# A nanobody against a LuxR-family regulator

The target was a two-component transcriptional regulator of the LuxR family from Bacteroidota, possibly a single domain of it.

Target sequence: MKRIIIADDHSFIRLGIIQILKDEYPTVEITEVGDGESLIKTVIQQDFDLVITDLEMPGRSGLDALVQIKLIKPSLPVLVLSIYTEELYAVRVLKAGASG

Starting nanobody, numbered sequentially along the chain: QVQLQESGGGLVQPGGSLRLSCAASGRIFGVRSASWFRQAPGKEREFVATAFVSDGITFYADSVQGRFTVSRDNAKNTVYLQMNSLKPEDTAVYYCAITRGYTPFLAYVYWGQGTQVTVSS

Computed backbone of the complex, before any changes:
């Protein structure tokens, strides 16, 4: 069973992503959060197979949230959403870091 | 090359307290967060606590919530972990980690060398 957390403050974008995920993984468990602080807290408390997040959330820098999640759980994949296209991107953070 | 060194570890009885410190050998500009991790023998490294620089918000693993406090002294550029009500399961090597932001998509993490904490009667 796949466990996915989605962090995005745009409800209609989240609904679209959830539908795509359920089509691909019918038994998926999806957790939704609306800000970076909630994302970090939930990832600390629960295990997930994938994080899907945008970088433009209220409260906390998306980069800070992303970096902290990778520090806490280095093996947890993070998919960053781009708001500059209509297409869903599978974009990992471009950085010097953990998995080379 | 910046190096981090933890100190303040040692042997303590259950219920006791320790205060860990983490100092950098040089200047680290643009610090975003300071974190503590621990690794017990035969186990994977696990998250303990984080403090963010910009807003001072902290996060804790459930196993240490209410017992441990992470803090930072900006003037000394030093990170602390106050550990109270210690239990045998807190026995581990404790590591500090400091992150710095470079660009919106690039961050660096500096790791300490570790300090042993042993909780036993």
């Amino acid at each position: 069973m796949k466990r996915i957390i989605i962090a995005d403050d745009h409800s209609f974008i989240r609904l679209g992503i959830i539908q795509i995920l359920k089509d691909e993984y019918p038994t998926v468990e999806i957790t939704e959060v609306g800000d970076g602080e909630s994302l970090i807290k939930t990832v600390i408390q629960q295990d997930f197979d994938l994080v899907i997040t945008d970088l433009e959330m209220p409260g906390r820098s998306g980069l800070d949230a992303l970096v902290q999640i990778k520090l806490i759980k280095p093996s947890l994949p993070v998919l960053v959403l781009s708001i500059y296209t209509e297409e869903l991107y599978a974009v990992r953070v471009l950085k010097a870091g953990a998995s080379g | 090359q910046v190096q981090l060194q933890e100190s303040g570890g040692g042997l303590v009885q259950p219920g006791g307290s320790l205060r860990l410190s983490c100092a950098a050998s040089g200047r680290i500009f643009g610090v975003r967060s300071a974190s503590w991790f621990r690794q017990a023998p035969g186990k994977e490294r696990e998250f303990v606590a984080t403090a963010f620089v910009s807003d001072g918000i902290t996060f804790y693993a459930d196993s240490v919530q209410g017992r441990f406090t992470v803090s930072r002294d900006n003037a000394k550029n030093t990170v602390y972990l106050q550990m109270n009500s210690l239990k045998p399961e807190d026995t581990a090597v404790y590591y500090c980690a400091i992150t710095r932001g470079y660009t919106p998509f690039l961050a660096y993490v500096y790791w300490g060398q570790g300090t042993q904490v042993t909780v036993s009667s």

All structures and binding effects described here were computed rather than measured.

## CDR2 and the edges of the site

The first mutant combined Ile57→Thr in CDR2 with Pro104→Val in CDR3. The predicted verdict was an equivalent binder, so the starting design remained the template. Ile57 had rested against the target's Glu37, whereas threonine hydrogen-bonded to the target's Arg60, perhaps an even trade. Valine, like proline, only grazed the target's Leu63.

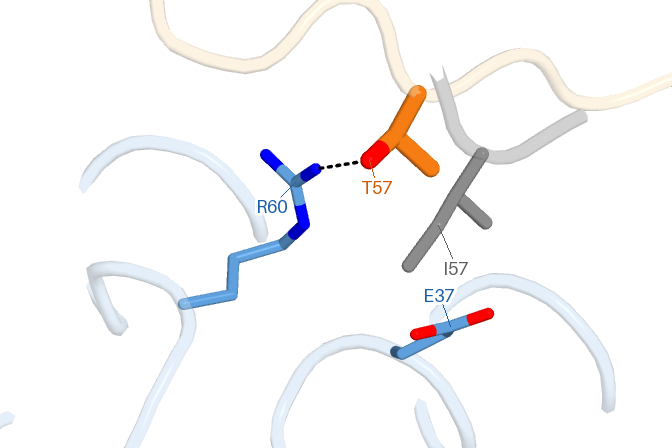
Ile57→Thr near the target's Glu37 and Arg60, with the old side chain gray, the new one orange and target residues blue. Dashes in these pictures mark polar contacts in a single prediction; the discussion ignores those that don't recur across predictions.

Ile57→Thr was next paired with Tyr108→Asn in CDR3. Computed affinity came out about even with the template, which was kept. Thr57 again exchanged contact with the target's Glu37 for a hydrogen bond to its Arg60, and neither residue at position 108 engaged the target.

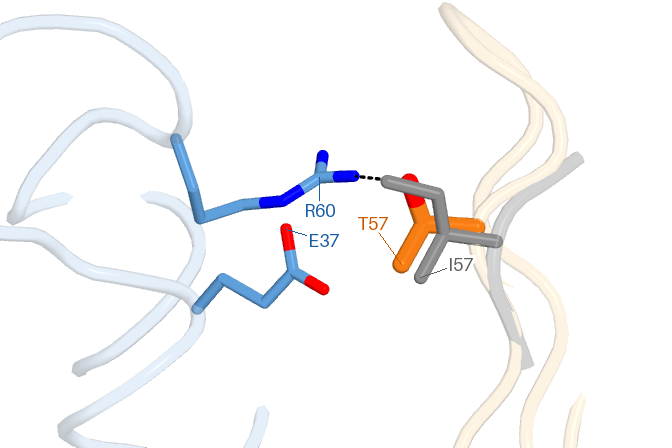
Ile57→Thr with the target's Glu37 and Arg60.

With Pro104→Ala, Phe105→Leu and Ala107→Leu, all in CDR3, the predicted grip was looser than before. The mutant could not be placed reliably on the target and was discarded. Ala107 had sat against the target's Val67, so leucine may have crowded that spot, although removing the proline could also have unsettled the loop.

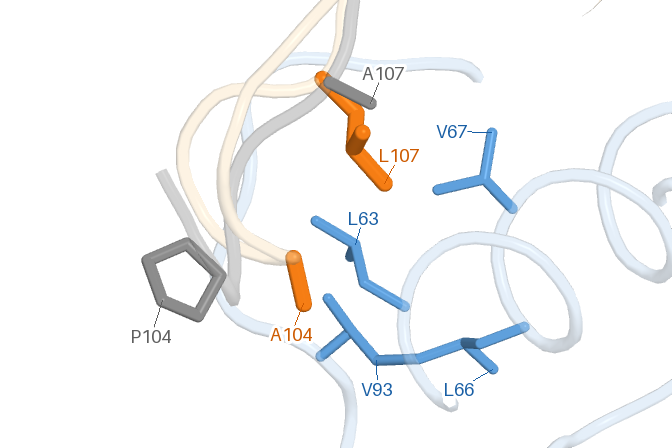
Pro104→Ala and Ala107→Leu overlaid on the template's pose, with the target's Leu63, Leu66, Val67 and Val93.

The mutant carrying Ser33→Asn, Phe59→Tyr and Ala97→Ile looked like a large step backward in the prediction, and its position was uncertain. Ser33 in CDR1 had hydrogen-bonded to the target's Gln68, and Ala97 in CDR3 had touched its Leu71. Phe59 in CDR2 had covered the target's helical patch of Glu37, Ile40, Lys41 and Ile44. Each replacement was larger, so crowding was plausible at any of these sites.

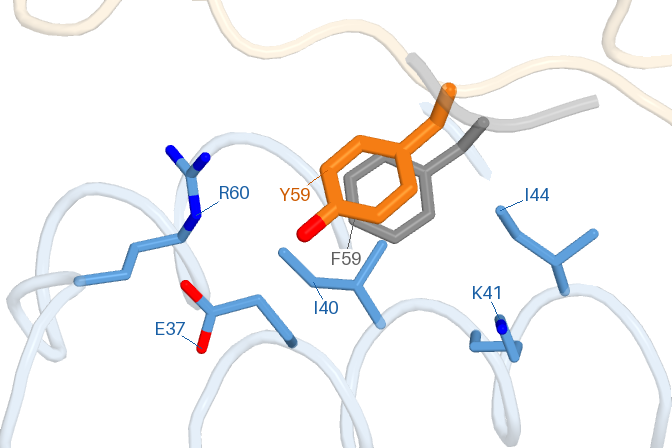
Phe59→Tyr with the target's Glu37, Ile40, Lys41, Ile44 and Arg60.

Ser54→Asp, Arg100→Lys and Tyr108→Asn were together predicted to stabilize the complex, and this mutant became the template. Ser54 in CDR2 had made no lasting contact, but aspartate formed a salt bridge with the target's Arg60, as the binder's Asp55 already did. That attraction may have outweighed the like charge of the target's nearby Asp64. The CDR3 changes stayed clear of the target, making the bridge a likely, though unisolated, explanation.

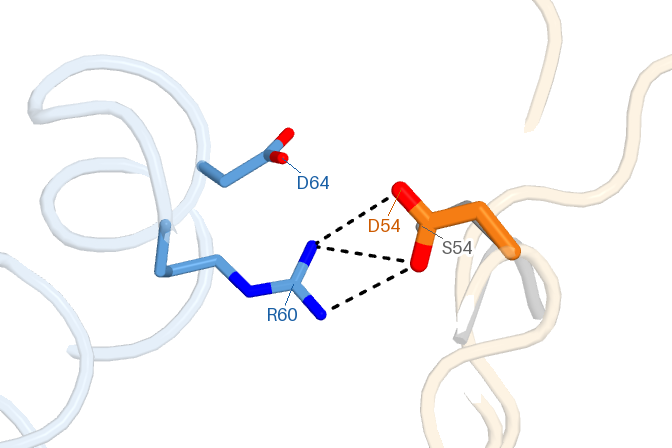
Ser54→Asp with the target's Arg60 and Asp64.

## The surface around the target's Asp64 and Gln68

A mutant with Arg32→Ser, Phe52→Tyr and Ile57→Glu was expected to lose a great deal of affinity. Shortening Arg32 in CDR1 removed its salt bridge to the target's Asp64. Tyr52 in CDR2 kept phenylalanine's contacts with the target's Ile40, Arg60, Asp64 and Gln68 and added a hydrogen bond to Asp64. Glu57 bridged to the target's Arg60 but lay against its equally negative Glu37. The lost bridge and new repulsion may have outweighed these additions and a fresh contact between the binder's Pro104 and the target's Leu66.

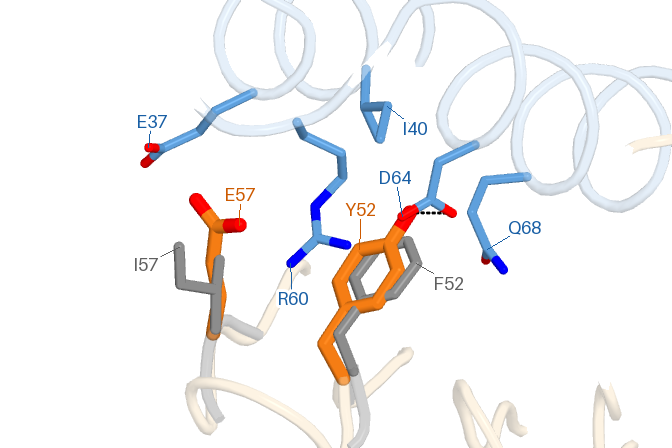
Phe52→Tyr and Ile57→Glu with the target's Glu37, Ile40, Arg60, Asp64 and Gln68.

For Phe29→Asp, Thr50→Ser and Ile57→Thr, the computed verdict was an improved binder, and all three changes entered the template. Position 29 in CDR1 stayed away from the target. In CDR2, Ser50 only brushed the target's Gln68, to which threonine had hydrogen-bonded, and Thr57 this time lay against the target's Glu37. The changed residues' contacts did not explain the gain. A small adjustment of fit might have, since the binder's Tyr102 acquired a hydrogen bond to the target's Asp64, although its Arg32 also neared the target's positive Arg60.

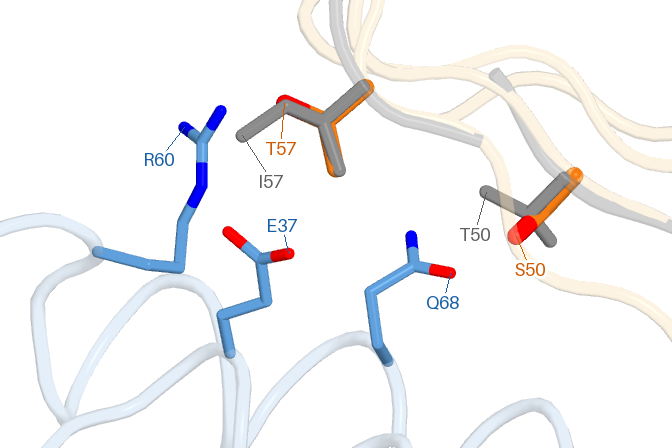
Ile57→Thr and Thr50→Ser with the target's Glu37, Arg60 and Gln68.

With Ser35→Ala in CDR1 and Phe52→Ile, predicted affinity came out behind the template. Alanine settled against the target's Leu71, which serine had only skimmed. Isoleucine kept the target's Arg60 and Gln68 within reach but lost its Ile40 and Asp64, suggesting that a branched chain could not replace the flat ring. The binder shifted, picking up contacts through Thr57, Thr99 and Pro104 while its Asp54 lost the bridge to the target's Arg60.

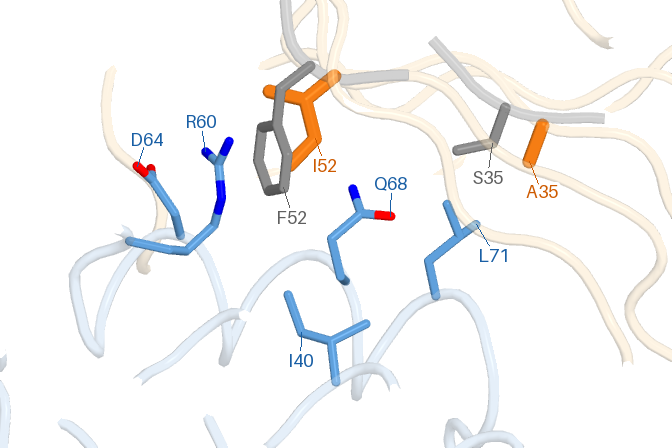
Phe52→Ile and Ser35→Ala with the target's Ile40, Arg60, Asp64, Gln68 and Leu71.

Ser50→Arg, Asp55→Asn and Phe105→Glu made the modelled grip far looser, leaving no dependable bound structure. Arginine brought bulk and charge to a position beside the target's Gln68, and asparagine removed a charge paired with its Arg60. Glutamate replaced a ring that had lightly touched the target's nonpolar Val91. Any of these could have contributed.

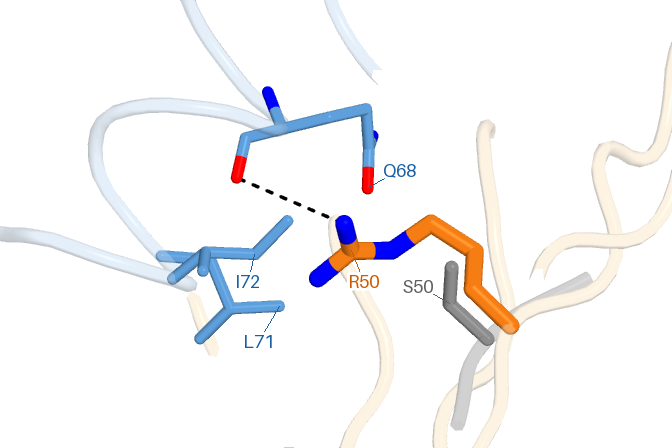
Ser50→Arg with the target's Gln68, Leu71 and Ile72.

The Ser35→Asp, Phe52→Gly and Thr57→Asn mutant looked like a severe setback in the prediction, and its placement was unresolved. Glycine deleted the ring that had reached from the target's Ile40 to its Gln68, presumably leaving a gap. Aspartate put a charge near the target's Leu71, where shedding water would be costly, and asparagine altered the residue facing its Glu37.

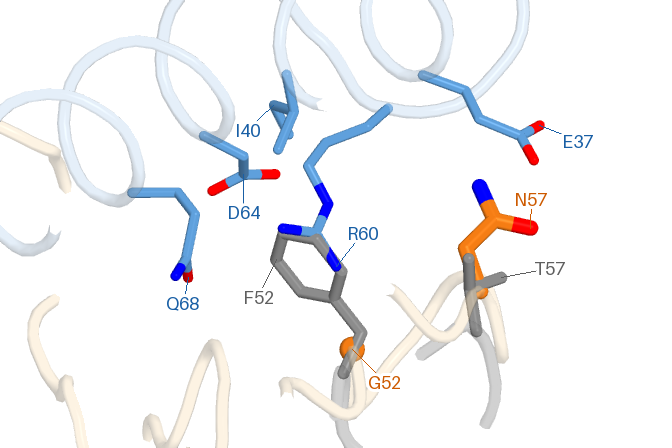
Phe52→Gly and Thr57→Asn with the target's Glu37, Ile40, Arg60, Asp64 and Gln68.

Phe52→His, Asp54→Ser and Ala107→Gly were computed to destabilize the complex greatly, and no trustworthy arrangement emerged. Histidine offered a smaller, more polar ring toward the target's Ile40. Serine could not form a salt bridge with the target's Arg60, and glycine lacked the methyl group that had met its Val67. The losses may have compounded one another.

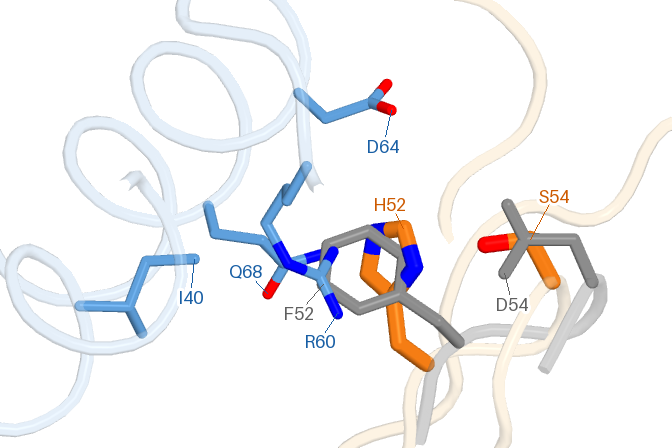
Phe52→His and Asp54→Ser with the target's Ile40, Arg60, Asp64 and Gln68.

## The helical faces and the Arg60 loop of the target

With Ser33→Thr, Phe59→Val and Phe105→Tyr, the binder was predicted to lose much of its affinity. Thr33 preserved the hydrogen bond to the target's Gln68, the binder's Ser35 added another, and Tyr105 met the target's Leu63. Val59 still touched the target's Ile40, Lys41 and Ile44 but fell short of its Glu37. The binder's Phe52 and Tyr102 also lost, respectively, their contact and hydrogen bond with the target's Asp64. Thinner coverage of both helices was a plausible cause.

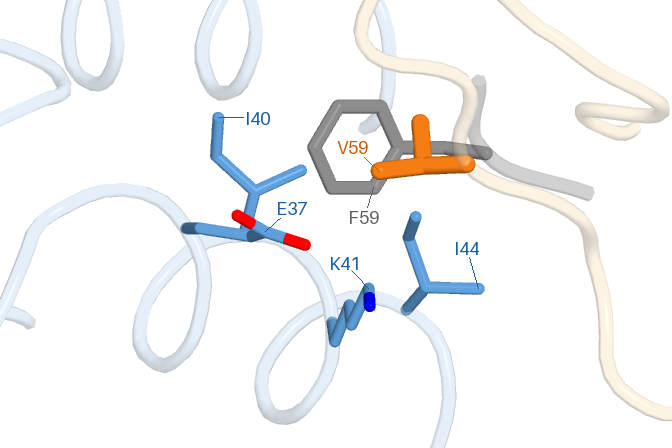
Phe59→Val with the target's Glu37, Ile40, Lys41 and Ile44.

For Ser33→His, Asp54→Gly and Asp55→Met, the predicted verdict was a badly impaired binder, with no well-defined position on the target. Both carboxylates that had paired with the target's Arg60 were gone, and a ring replaced the small hydroxyl-bearing residue bonded to its Gln68. Lost attraction and crowding were each credible explanations.

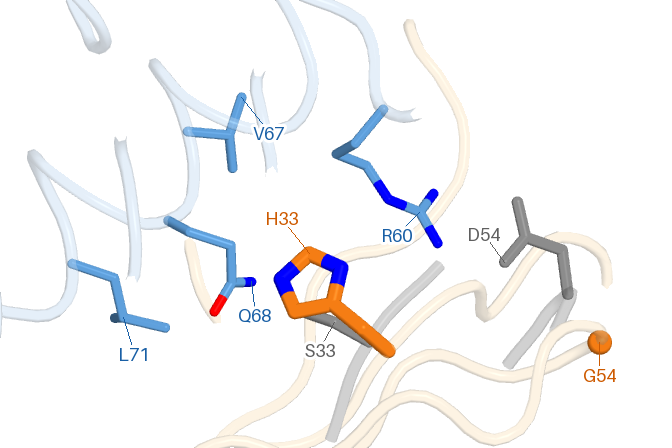
Ser33→His and Asp54→Gly overlaid on the template's pose, with the target's Arg60, Val67, Gln68 and Leu71.

After Phe52→Trp, Phe105→Trp and Ala107→Val, modelled affinity fell behind the template. Although larger than phenylalanine, Trp52 lost the target's Ile40, while Trp105 and Val107 made no persistent contact. The hydrogen bonds from the binder's Ser33 to the target's Gln68 and from its Tyr102 to the target's Asp64 disappeared too. The added bulk seemed to have disturbed the fit.

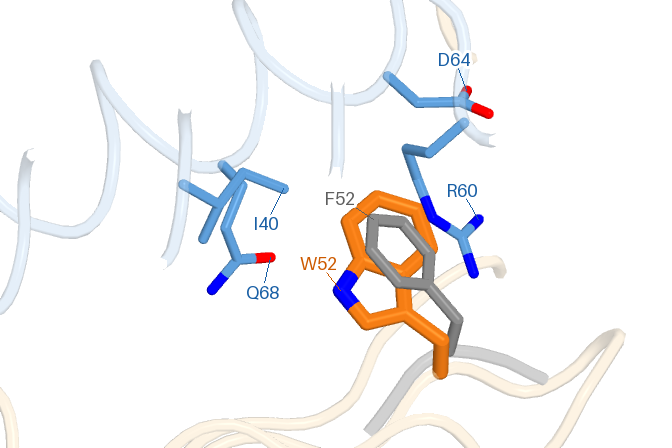
Phe52→Trp with the target's Ile40, Arg60, Asp64 and Gln68.

Ser35→Pro, Ser50→Arg and Phe105→Tyr gave a far looser predicted grip, and the binding geometry could not be established. Both serines had lain at the edge of the target's Gln68. Proline may have distorted the binder's strand, and arginine may have been too large, as suspected before. Tyr105, replacing a ring near the target's Val91, had earlier been compatible with a defined complex, though in a mutant that also fared badly.

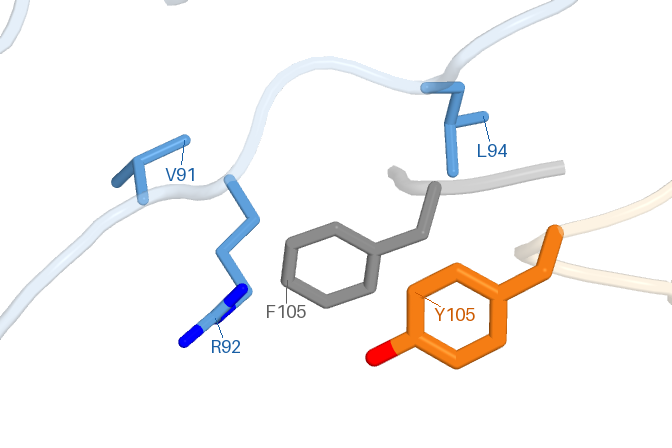
Phe105→Tyr overlaid on the template's pose, with the target's Val91, Arg92 and Leu94.

## CDR3 and the surface around the target's Leu63 and Val67

The Asp54→Ser and Thr99→Asp mutant looked like a major step backward in the calculation. Serine gave up the bridge to the target's Arg60. Thr99 in CDR3 had rested on the target's Val67, but aspartate scarcely reached it, consistent with a carboxylate suiting a nonpolar surface poorly. The binder moved, and its Thr57 left the target's Glu37 while its Tyr102 lost the hydrogen bond to the target's Asp64.

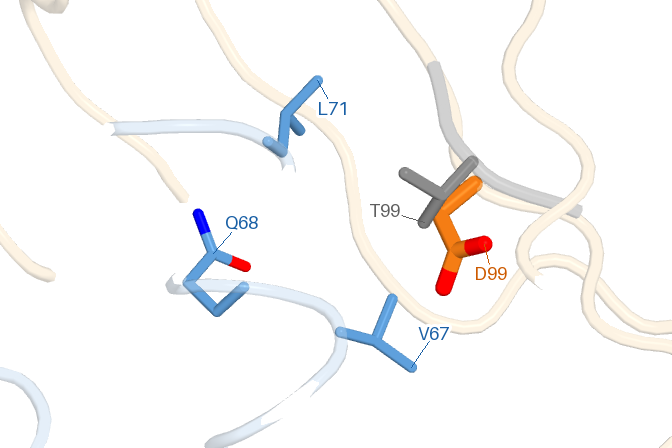
Thr99→Asp with the target's Val67, Gln68 and Leu71.

Phe52→Ile with Ala107→Asp was predicted to destabilize the complex severely. Of the ring's partners on the target, Ile52 retained only Gln68. Asp107 abandoned the target's Val67, although the binder's Pro104 now touched it, and the binder's Tyr102 again lost its hydrogen bond. The predicted loss exceeded that of the earlier Ile52 mutant, hinting at a cost for charge at position 107, though the accompanying changes differed.

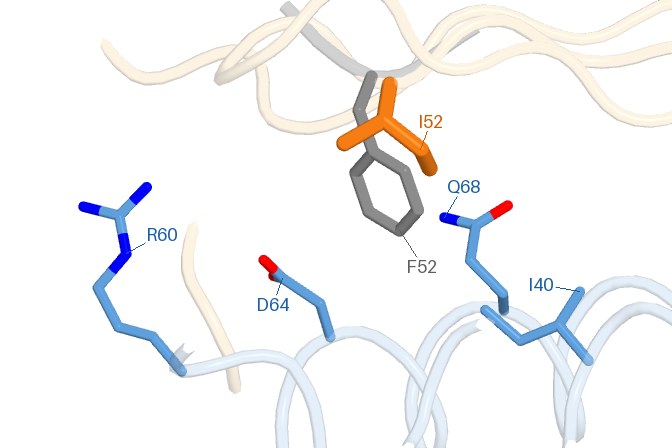
Phe52→Ile with the target's Ile40, Arg60, Asp64 and Gln68.

With Pro104→Val and Leu106→Tyr, the binder was expected to gain affinity, and this mutant became the template. Proline had only grazed the target's Leu63, whereas valine nestled against Leu55 in a target loop, a natural nonpolar pairing. Position 106 had no stable partner before or after. Val104 had not reached that leucine in the first mutant, so any benefit may have depended on Tyr106 or on changes adopted since.

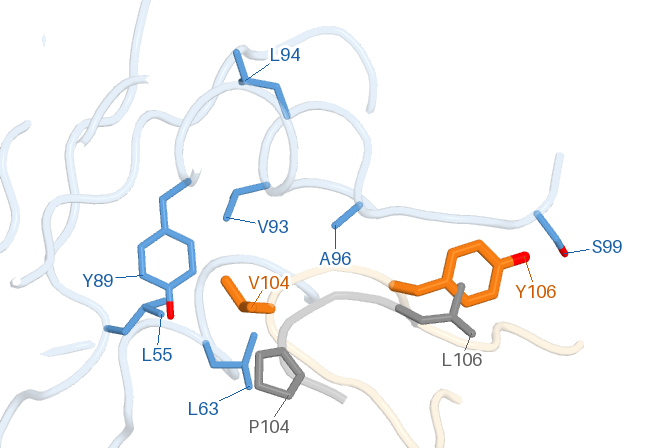
Pro104→Val and Leu106→Tyr with the target's Leu55, Leu63, Tyr89, Val93, Leu94, Ala96 and Ser99.

For Asp55→Gln, Tyr102→Lys and Val104→Trp, the computed verdict was a greatly impaired binder. Glutamine lost the bridge to the target's Arg60. Tyr102 had spread over the target's Leu63, Asp64 and Val67 while hydrogen-bonding to Asp64, yet lysine engaged none of them despite its complementary charge. Trp104 traded the target's Leu55 for its Leu63. New hydrogen bonds from the binder's Ser35 and Thr57 apparently could not compensate.

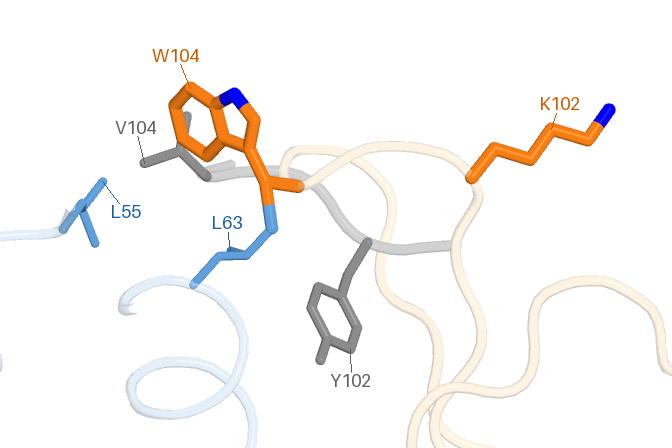
Val104→Trp and Tyr102→Lys, with the old binder overlaid on the new pose and the target's Leu55 and Leu63 drawn.

## The interface as a whole

The best design carried Phe29→Asp, Thr50→Ser, Ser54→Asp, Ile57→Thr, Arg100→Lys, Pro104→Val, Leu106→Tyr and Tyr108→Asn. It was predicted to bind far better than the starting nanobody, and its interface was modelled with confidence.

Its sequence: QVQLQESGGGLVQPGGSLRLSCAASGRIDGVRSASWFRQAPGKEREFVASAFVDDGTTFYADSVQGRFTVSRDNAKNTVYLQMNSLKPEDTAVYYCAITKGYTVFYANVYWGQGTQVTVSS

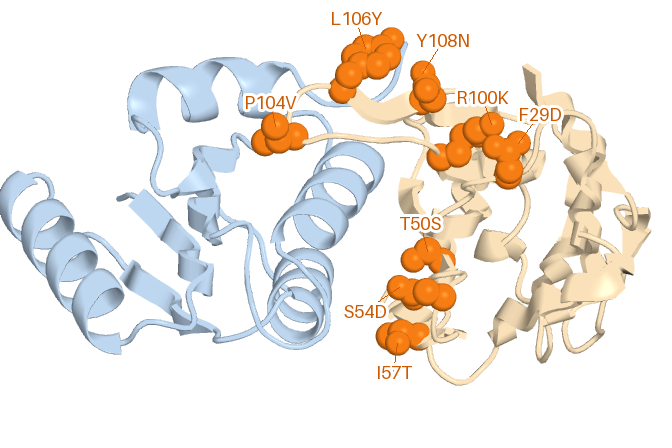
The whole final complex, with the target pale blue, the binder pale orange and side chains that differ from the start as orange spheres.

The predictions favored aromatic cover over the target's helices: Phe52 across its Ile40, Arg60, Asp64 and Gln68, Phe59 over its Glu37, Ile40, Lys41 and Ile44, and Tyr102 over its Leu63, Asp64 and Val67. The binder's framework residues Phe37, Phe47 and Trp111, along with Val109, covered the target's Ile44, Leu71 and Ile72 between them, but were never varied.

Around this core, the favored binder offered Asp54 and Asp55 to the target's Arg60, and Arg32 to its Asp64. Small hydroxyl-bearing residues at binder positions 33 and 50 hydrogen-bonded to the target's Gln68 in the best design. Compact, uncharged side chains suited the remaining sites, with Thr57 facing the target's Glu37, Thr99 and Ala107 its Val67, and Val104 its Leu55.

Because changes always came in groups, the warnings applied to combinations. The predictions disfavored mutants that replaced the rings at binder positions 52, 59 or 102, removed the salt bridges, put bulky residues beside the target's Gln68, or placed carboxylates against its Glu37, Val67 or Leu71.